Q: The target is the Acb2/Tad1 hairpin domain-containing protein.

Target sequence: MKDQMVDSGSDQRTANNTMRHQYRVLSDEEKARMSAIKDKGAELLALIESCGSSRELSIAKTKTEEAVMWAVKHVTA

Starting binder sequence: DDLEEALAELIEDAVRIFIRGVRDLIRTGSSSEDIRDFAYDQLRFAREFLGSFPNEDIRDRGETFVRAMEDFVRANQ

The two are predicted to dock like this:
């Protein structure tokens, strides 16, 4: 009955967090997804850099990296 | 393990993105006010991103980085 998945991701079946983090090996699918996300981010960064150098482009690069970090974090959850 | 390494890497990425962003803004001639605005925006990102890690030890490392960023902002105003 503890289907409190609405508690988002941690799987509060109560005791799982410590065991999962201590022994979590990322699957091949998870690794591939992380790599794909990072690759697309790198492509966008390269395109932004090809446009020149400016305050706006520097901010765009930072935001691109942040977006990749958020998506990668989700995959590792 | 794979998960702990991935999470530690994300913390290091947050640090690098912050430093690189400041350097880029300085290089492009951004005003002190624009650099401060960027740093505050990055603090908001860091607090949200690093504060949501499931592992207490990782969260503690994230808090240390956030405090260092706060100190950096104060020292460079």
């Amino acid at each position: 009955m503890k289907d409190q998945m609405v508690d988002s991701g941690s799987d509060q079946r109560t005791a799982n967090n410590t065991m999962r983090h201590q022994y979590r090996v990322l699957s091949d699918e998870e690794k591939a997804r992380m790599s794909a996300i990072k690759d697309k981010g790198a492509e966008l960064l390269a395109l932004i850099e090809s446009c020149g150098s400016s305050r706006e482009l520097s901010i765009a690069k930072t935001k691109t990296e942040e977006a990749v970090m958020w998506a990668v974090k989700h995959v590792t959850a | 393990d794979d998960l702990e390494e991935a999470l530690a890497e994300l913390i290091e990425d947050a640090v690098r993105i912050f430093i690189r962003g400041v350097r880029d803004l300085i290089r492009t001639g951004s005003s002190s006010e624009d650099i401060r605005d960027f740093a505050y925006d990055q603090l908001r990102f860091a607090r949200e991103f690093l504060g949501s890690f499931p592992n207490e030890d990782i969260r503690d490392r994230g808090e240390t980085f956030v405090r260092a960023m706060e100190d950096f902002v104060r020292a460079n105003q």

A: Every structure and outcome here is a computed prediction, with no assay behind it.

Q: The first step is R27->Y, in the binder's first helix, where the arginine only grazes target S53. Does it strengthen the binder's predicted hold on the target?

A: No, predicted binding stays roughly where it was. The tyrosine finds no lasting contact with the target, so this position probably adds little with either side chain. The starting binder remains the parent sequence, the best design so far, on which the next edit is made.

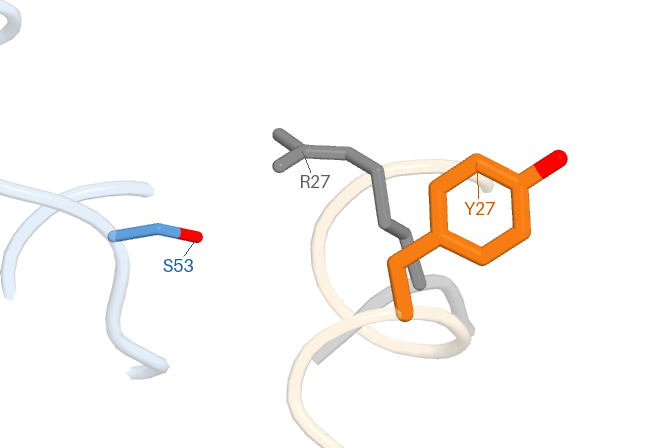
R27->Y beside target S53, with the old side chain in gray, the new one in orange and the target in blue. Only one of the repeated predictions is pictured each time, with dashes for its possible hydrogen bonds; the description keeps to bonds found in a majority of the models.

Q: Binder A39, in the second helix, has no stable contact with the target. Judge the A39->L variant: does predicted binding drop?

A: No, it is predicted to climb, and A39->L joins the parent sequence. The leucine makes no stable target contact either, though binder F49 gains a backbone hydrogen bond to target K73. Direct contacts at position 39 do not explain the gain. Possibly the larger side chain helps the binder's own helices fit together.

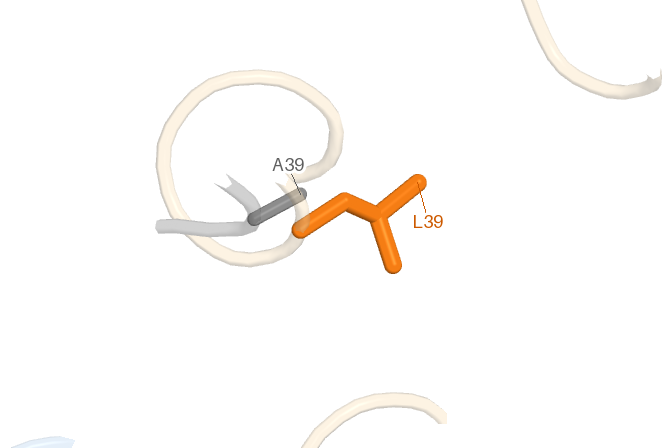
A39->L, with no target residue near enough to be drawn.

Q: Next come D13->F and F49->I together. In the first helix, D13 rests against target M69. In the second, F49 lies against target M69, W70 and K73, with that backbone bond to K73. How does the variant compare with the parent sequence in predicted affinity?

A: It falls far short in the prediction, and neither edit is kept. F13 touches target E65 and M69, while I49 retains the same neighbours but loses the backbone bond. Binder A6 and A14 pick up contacts with target M34 and M69, respectively. The shorter, branched isoleucine may fit this surface poorly, but the bulky new ring at 13 could also be responsible.

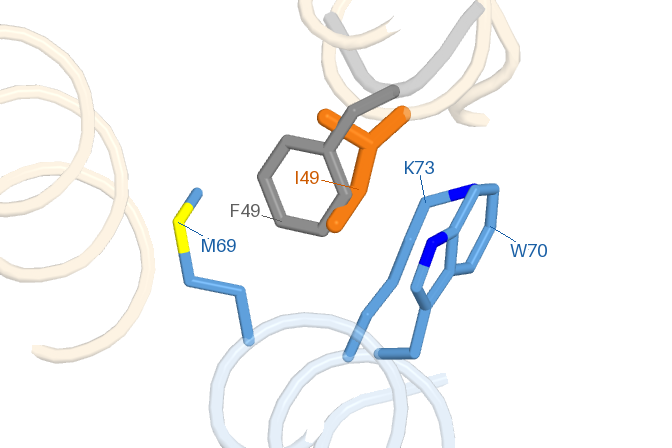
F49->I with target M69, W70 and K73.

Q: Binder R16, in the first helix, forms a salt bridge with target E65, and binder F45, in the second, sits against target E66, M69 and W70. What do R16->H and F45->K together do to predicted affinity?

A: They lower it sharply in the model, so both are dropped. The variant cannot be placed reliably on the target, which leaves its contacts unknown. A charged lysine is probably a poor replacement for a ring lying against methionine and tryptophan, and a mostly neutral histidine is unlikely to preserve the salt bridge. This step cannot separate those costs.

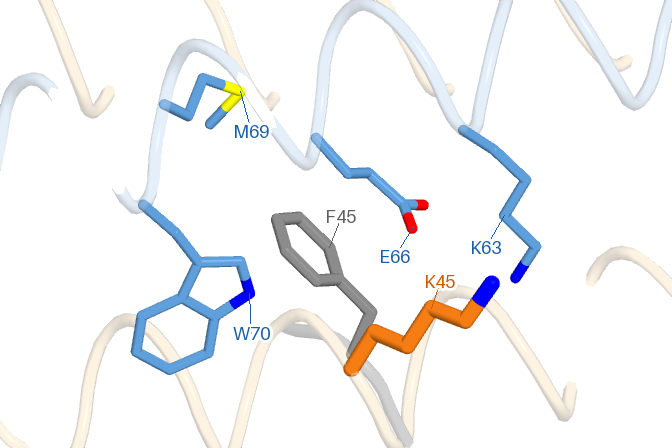
F45->K, overlaid on the earlier design's pose, with target K63, E66, M69 and W70.

Q: D24, in the binder's first helix, makes a salt bridge with target K61. Does D24->E strengthen the modelled binding?

A: Yes, it strengthens predicted binding, and the edit is carried forward alongside A39->L. E24 keeps the bridge and now also touches and hydrogen-bonds to target S58, while binder R20 gains a hydrogen bond to target T62. Glutamate has the same charge with an extra methylene, which likely gives it the reach to engage both the serine and the lysine.

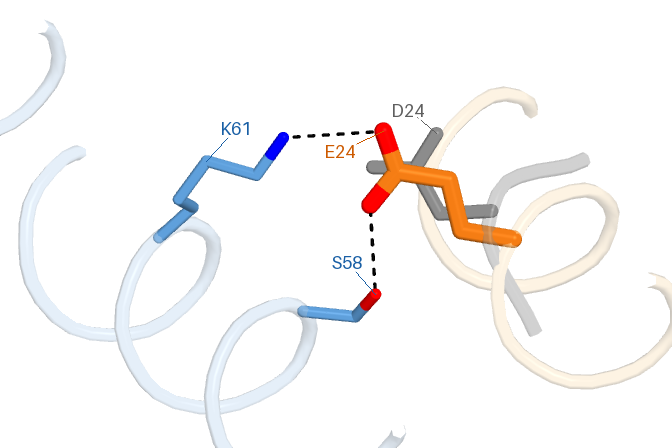
D24->E with target S58 and K61.

Q: Back at binder F49, the ring lies against target M69, W70 and K73, and the backbone bonds to K73. Judge the F49->M variant: does computed binding drop?

A: No, it holds steady in the prediction, and F49 stays. Methionine preserves all those contacts. Elsewhere, binder D2 gains contact with target V25 and a hydrogen bond to the backbone of target L26, while binder R20 loses its bond to target T62. A long, flexible, nonpolar side chain can apparently stand in for the ring.

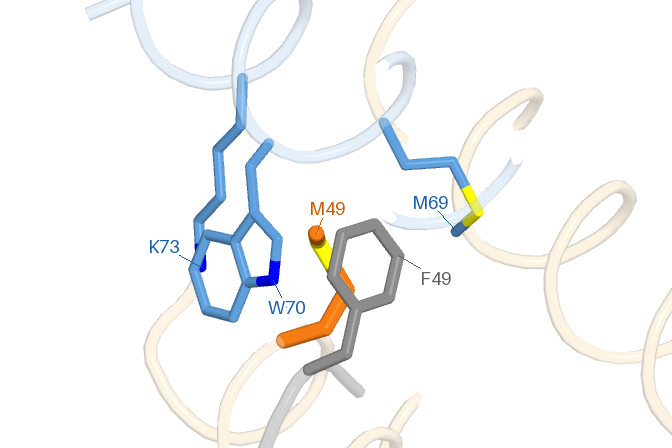
F49->M with target M69, W70 and K73.

Q: E48->K reverses a charge in the binder's second helix, where the glutamate leans on target W70. How does its expected affinity compare with that of the parent sequence?

A: The two match closely in predicted affinity, so E48 is retained. The lysine leans on target W70 too. Both side chains can offer methylene groups to the tryptophan ring, which may be why the sign of the charge matters little.

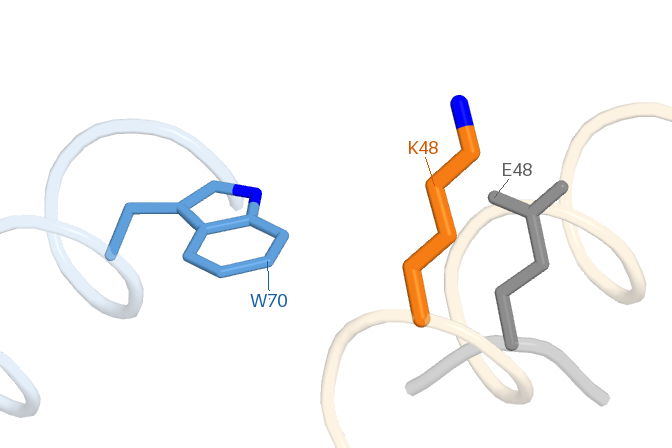
E48->K beside target W70.

Q: Binder G21, in the first helix, just brushes target T62, and binder Q42, in the second, hydrogen-bonds to target E66. What does combining G21->S with Q42->E do to modelled affinity?

A: It lowers the predicted affinity, and the parent sequence is unchanged. S21 hydrogen-bonds to target T62 and E42 forms a salt bridge with target K63, but E42 also brings a negative charge close to target E66. Binder E24 no longer rests against target S58. Repulsion at 42, crowding at 21 or both could outweigh the new polar contacts.

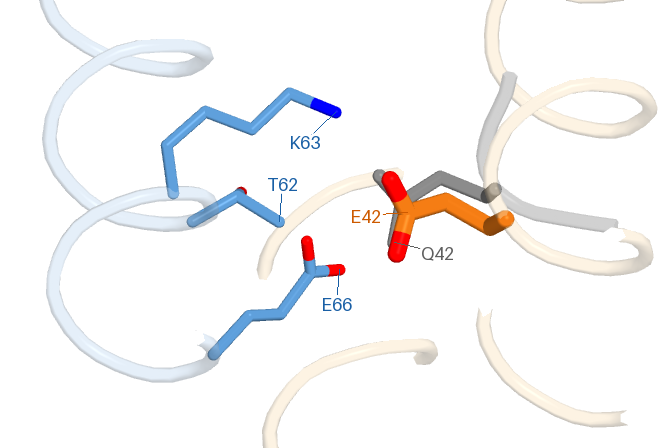
Q42->E with target T62, K63 and E66.

Q: A6->V and T28->L lie at opposite ends of the binder's first helix. A6 scarcely reaches target L26 and T76, while T28 rests on target S54. Does the pair strengthen predicted binding?

A: Yes, binding is predicted to strengthen, and both edits enter the parent sequence. V6 settles against target M34 and T76, and L28 spans target S53 and S54. Larger nonpolar side chains plausibly fill spare room at both ends of the helix, although neither edit can be credited alone.

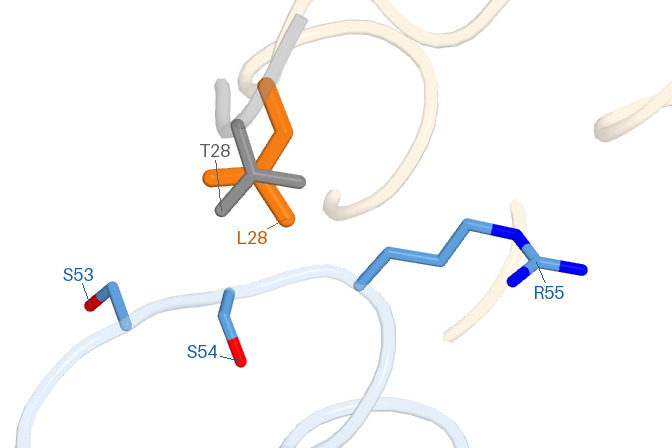
T28->L with target S53, S54 and R55.

Q: Binder L25, in the first helix, lies along target R55, and binder F38, in the second, covers target T62. Judge the variant with L25->M and F38->V: does expected binding drop?

A: Yes, predicted binding drops, and both edits are set aside. M25 still lies along target R55, but V38 loses target T62 and only skims R55. Binder Q42 also loses its hydrogen bond to target E66, and binder R44 comes near the like charge of target K63. Valine's short reach is a likely cause, though the methionine may contribute.

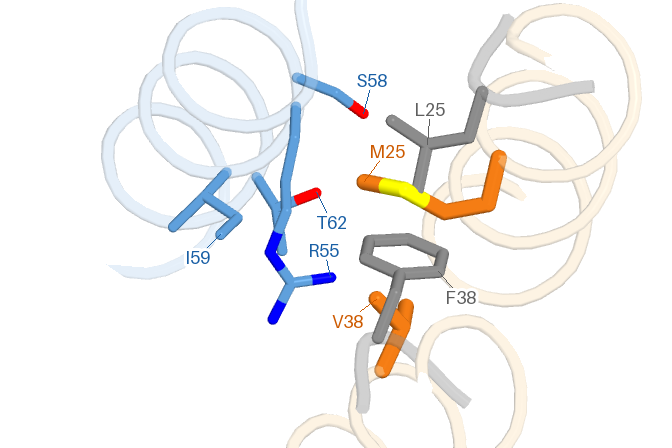
L25->M and F38->V with target R55, S58, I59 and T62.

Q: F49->Q puts an amide where the binder's ring meets target M69, W70 and K73. How does this compare with the parent sequence in computed affinity?

A: Its predicted affinity falls far short, so F49 remains. Q49 keeps target W70 and the backbone bond to K73, but no longer nestles against M69 or K73. Binder I17 gains a contact with target T62. Glutamine is about as long as the tolerated methionine, which suggests that this site needs nonpolar character as well as reach.

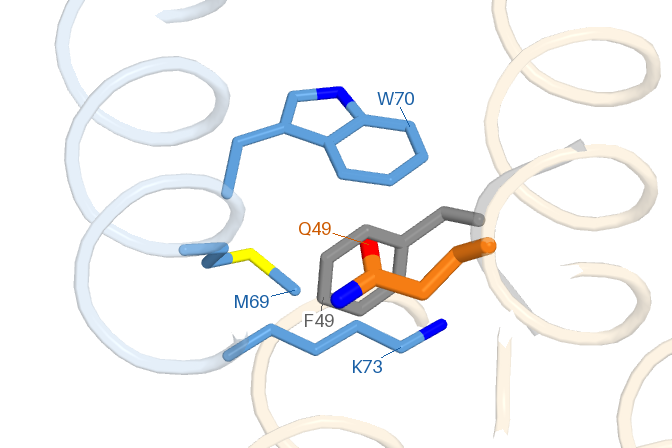
F49->Q with target M69, W70 and K73.

Q: Binder E24 hydrogen-bonds to target S58 and pairs with K61, while binder L28 contacts target S53 and S54. What do E24->K and L28->I do to predicted affinity?

A: They lower it in the model, and neither is adopted. K24 gives up both partners for a hydrogen bond to target S53, I28 shifts to target S54 and R55, and binder R20 loses its bond to target T62. Reversing the charge that paired with target K61 is a plausible cause, but the isoleucine's share is unknown.

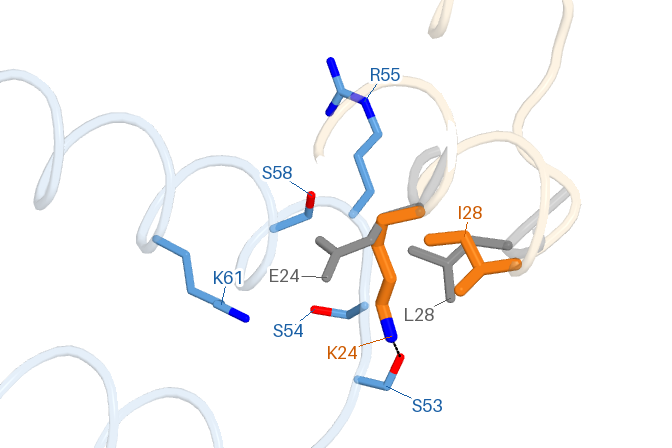
L28->I and E24->K with target S53, S54, R55, S58 and K61.

Q: In the current parent sequence, binder G21 makes only glancing contact with target S58. Does G21->I strengthen the binder's modelled hold?

A: No, predicted binding gets much weaker, and the glycine stays. I21 presses against target S58, while binder D34 stops packing against target R55. The helix probably passes so close to the target here that a bulky side chain disturbs the fit nearby. That would agree with the earlier loss involving serine, although that step included another edit.

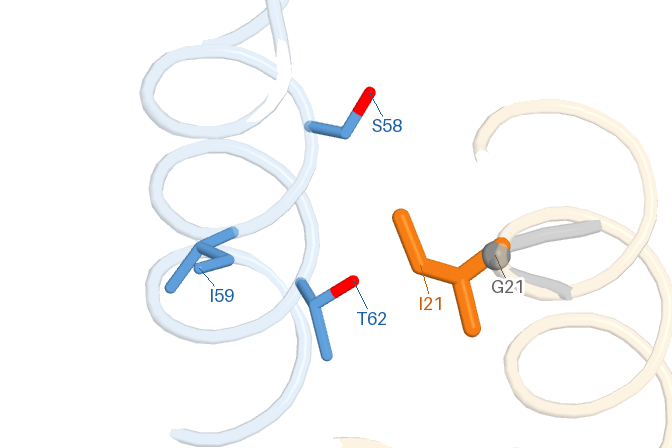
G21->I, with the old binder overlaid on the new pose, beside target S58, I59 and T62.

Q: E48->D shortens the binder side chain that leans on target W70. Judge this variant: does predicted binding drop?

A: No, it is expected to hold steady, and the parent sequence keeps E48. Aspartate still reaches target W70. With glutamate, lysine and aspartate faring alike, this contact seems to make few demands on charge or length.

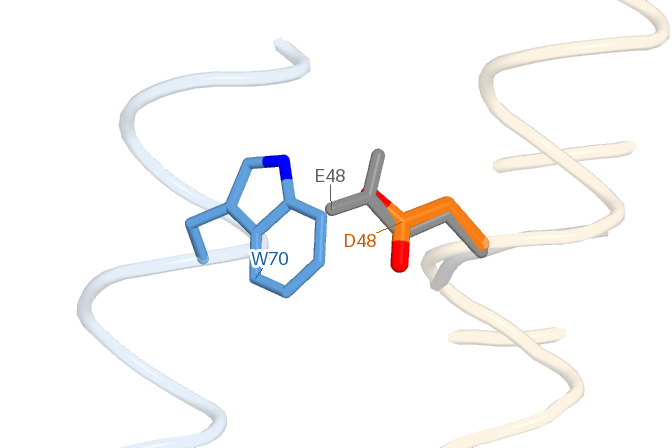
E48->D beside target W70.

Q: Binder F53, in the loop after the second helix, rests against target K73. How does F53->M compare with the parent sequence in modelled affinity?

A: It is predicted to match closely, and the edit is not carried forward. Methionine hardly reaches target K73. Since that contact fades at no clear cost, the ring's hold on the lysine is probably a minor part of the interface.

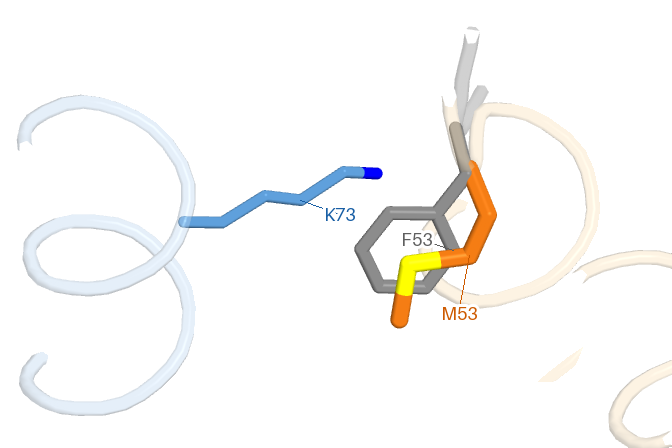
F53->M beside target K73.

Q: R20, in the binder's first helix, lies against target K61 despite their like charges and hydrogen-bonds to target T62. Binder F38 also touches that threonine. What do R20->L and F38->Y do to expected affinity?

A: They lower predicted affinity, so both are left out. L20 has no lasting target contact, whereas Y38 stays against target T62 and adds a hydrogen bond to it. Losing the arginine's contacts may cost more than relieving its repulsion gains, though the tyrosine's hydroxyl could also be awkward to bury.

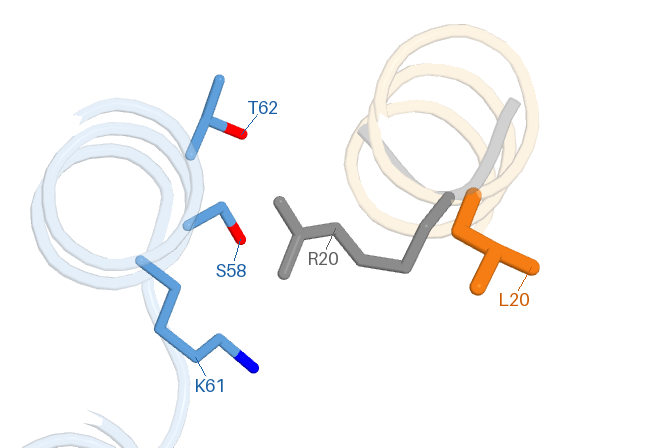
R20->L with target S58, K61 and T62.

Q: At the start of the binder's first helix, D2 touches target V25 and L26 and forms a salt bridge with target K31. Does D2->N strengthen computed binding?

A: No, predicted binding stays about the same, and D2 is kept. The neutral asparagine loses the bridge and only brushes target Y23, R24 and V25. Binder D1 trades its contact with target Y23 for a backbone-to-backbone hydrogen bond with target L26. This end of the binder seems able to rearrange and compensate.

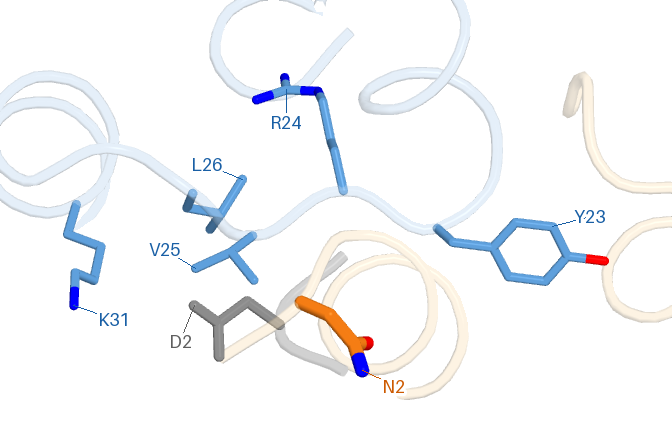
D2->N with target Y23, R24, V25, L26 and K31.

Q: Binder F45 sits against target E66, M69 and W70. Judge the F45->V variant: does modelled binding drop?

A: Yes, predicted binding drops steeply, and F45 stays. Valine loses target M69 and only grazes E66 and W70. Binder I17 gains contact with target M69, but binder D13 loses it, and binder F49 loses its backbone bond to target K73. Being nonpolar is apparently not enough here, and the ring's breadth likely matters. That also fits the large loss in the step that included lysine at 45.

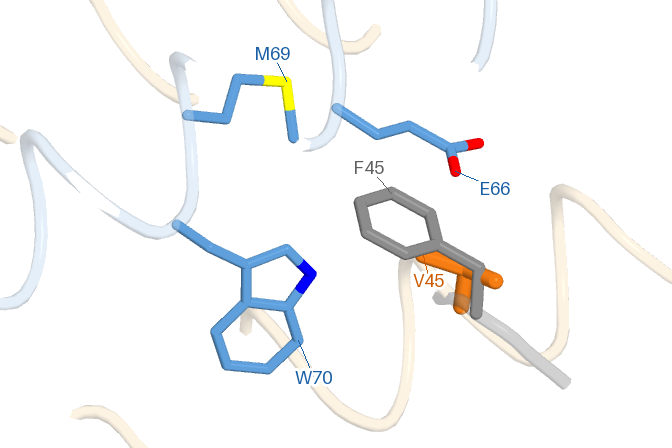
F45->V with target E66, M69 and W70.

Q: Which design comes out best overall?

A: The one carrying A6->V, D24->E, T28->L and A39->L. It is predicted to bind far better than the starting binder, and its interface is modelled with confidence.

Final sequence: DDLEEVLAELIEDAVRIFIRGVRELIRLGSSSEDIRDFLYDQLRFAREFLGSFPNEDIRDRGETFVRAMEDFVRANQ

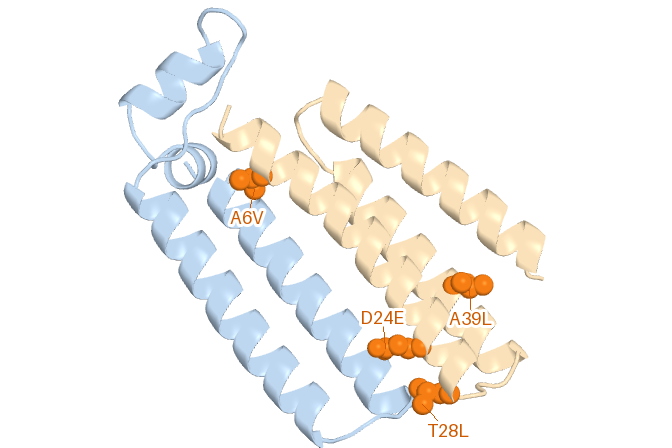
The final complex, with the target in pale blue, the binder in pale orange and the side chains that differ from the start as orange spheres.

Q: What does this target want from a binder?

A: The predictions favor large nonpolar side chains over target M69, W70 and K73: phenylalanine at binder position 45, and phenylalanine or methionine at 49. Binder L10 adjoins this patch, though no step tests it. They also favor glutamate at binder position 24 to reach target S58 and K61, glycine at 21 where room seems scarce, valine at 6 and leucine at 28 as a pair, and leucine at 39, probably for internal support.

Evidence from paired edits, which is less certain, supports keeping binder R16 opposite target E65, binder R20 and F38 at target T62, and the neutral binder Q42 beside target E66. Binder positions 2, 27, 48 and 53 tolerate the substitutions tried. The predictions argue most clearly against a small side chain at 45, a polar one at 49 and bulk at 21, and more tentatively against a positive charge at 24 or 45 and a negative one at 42.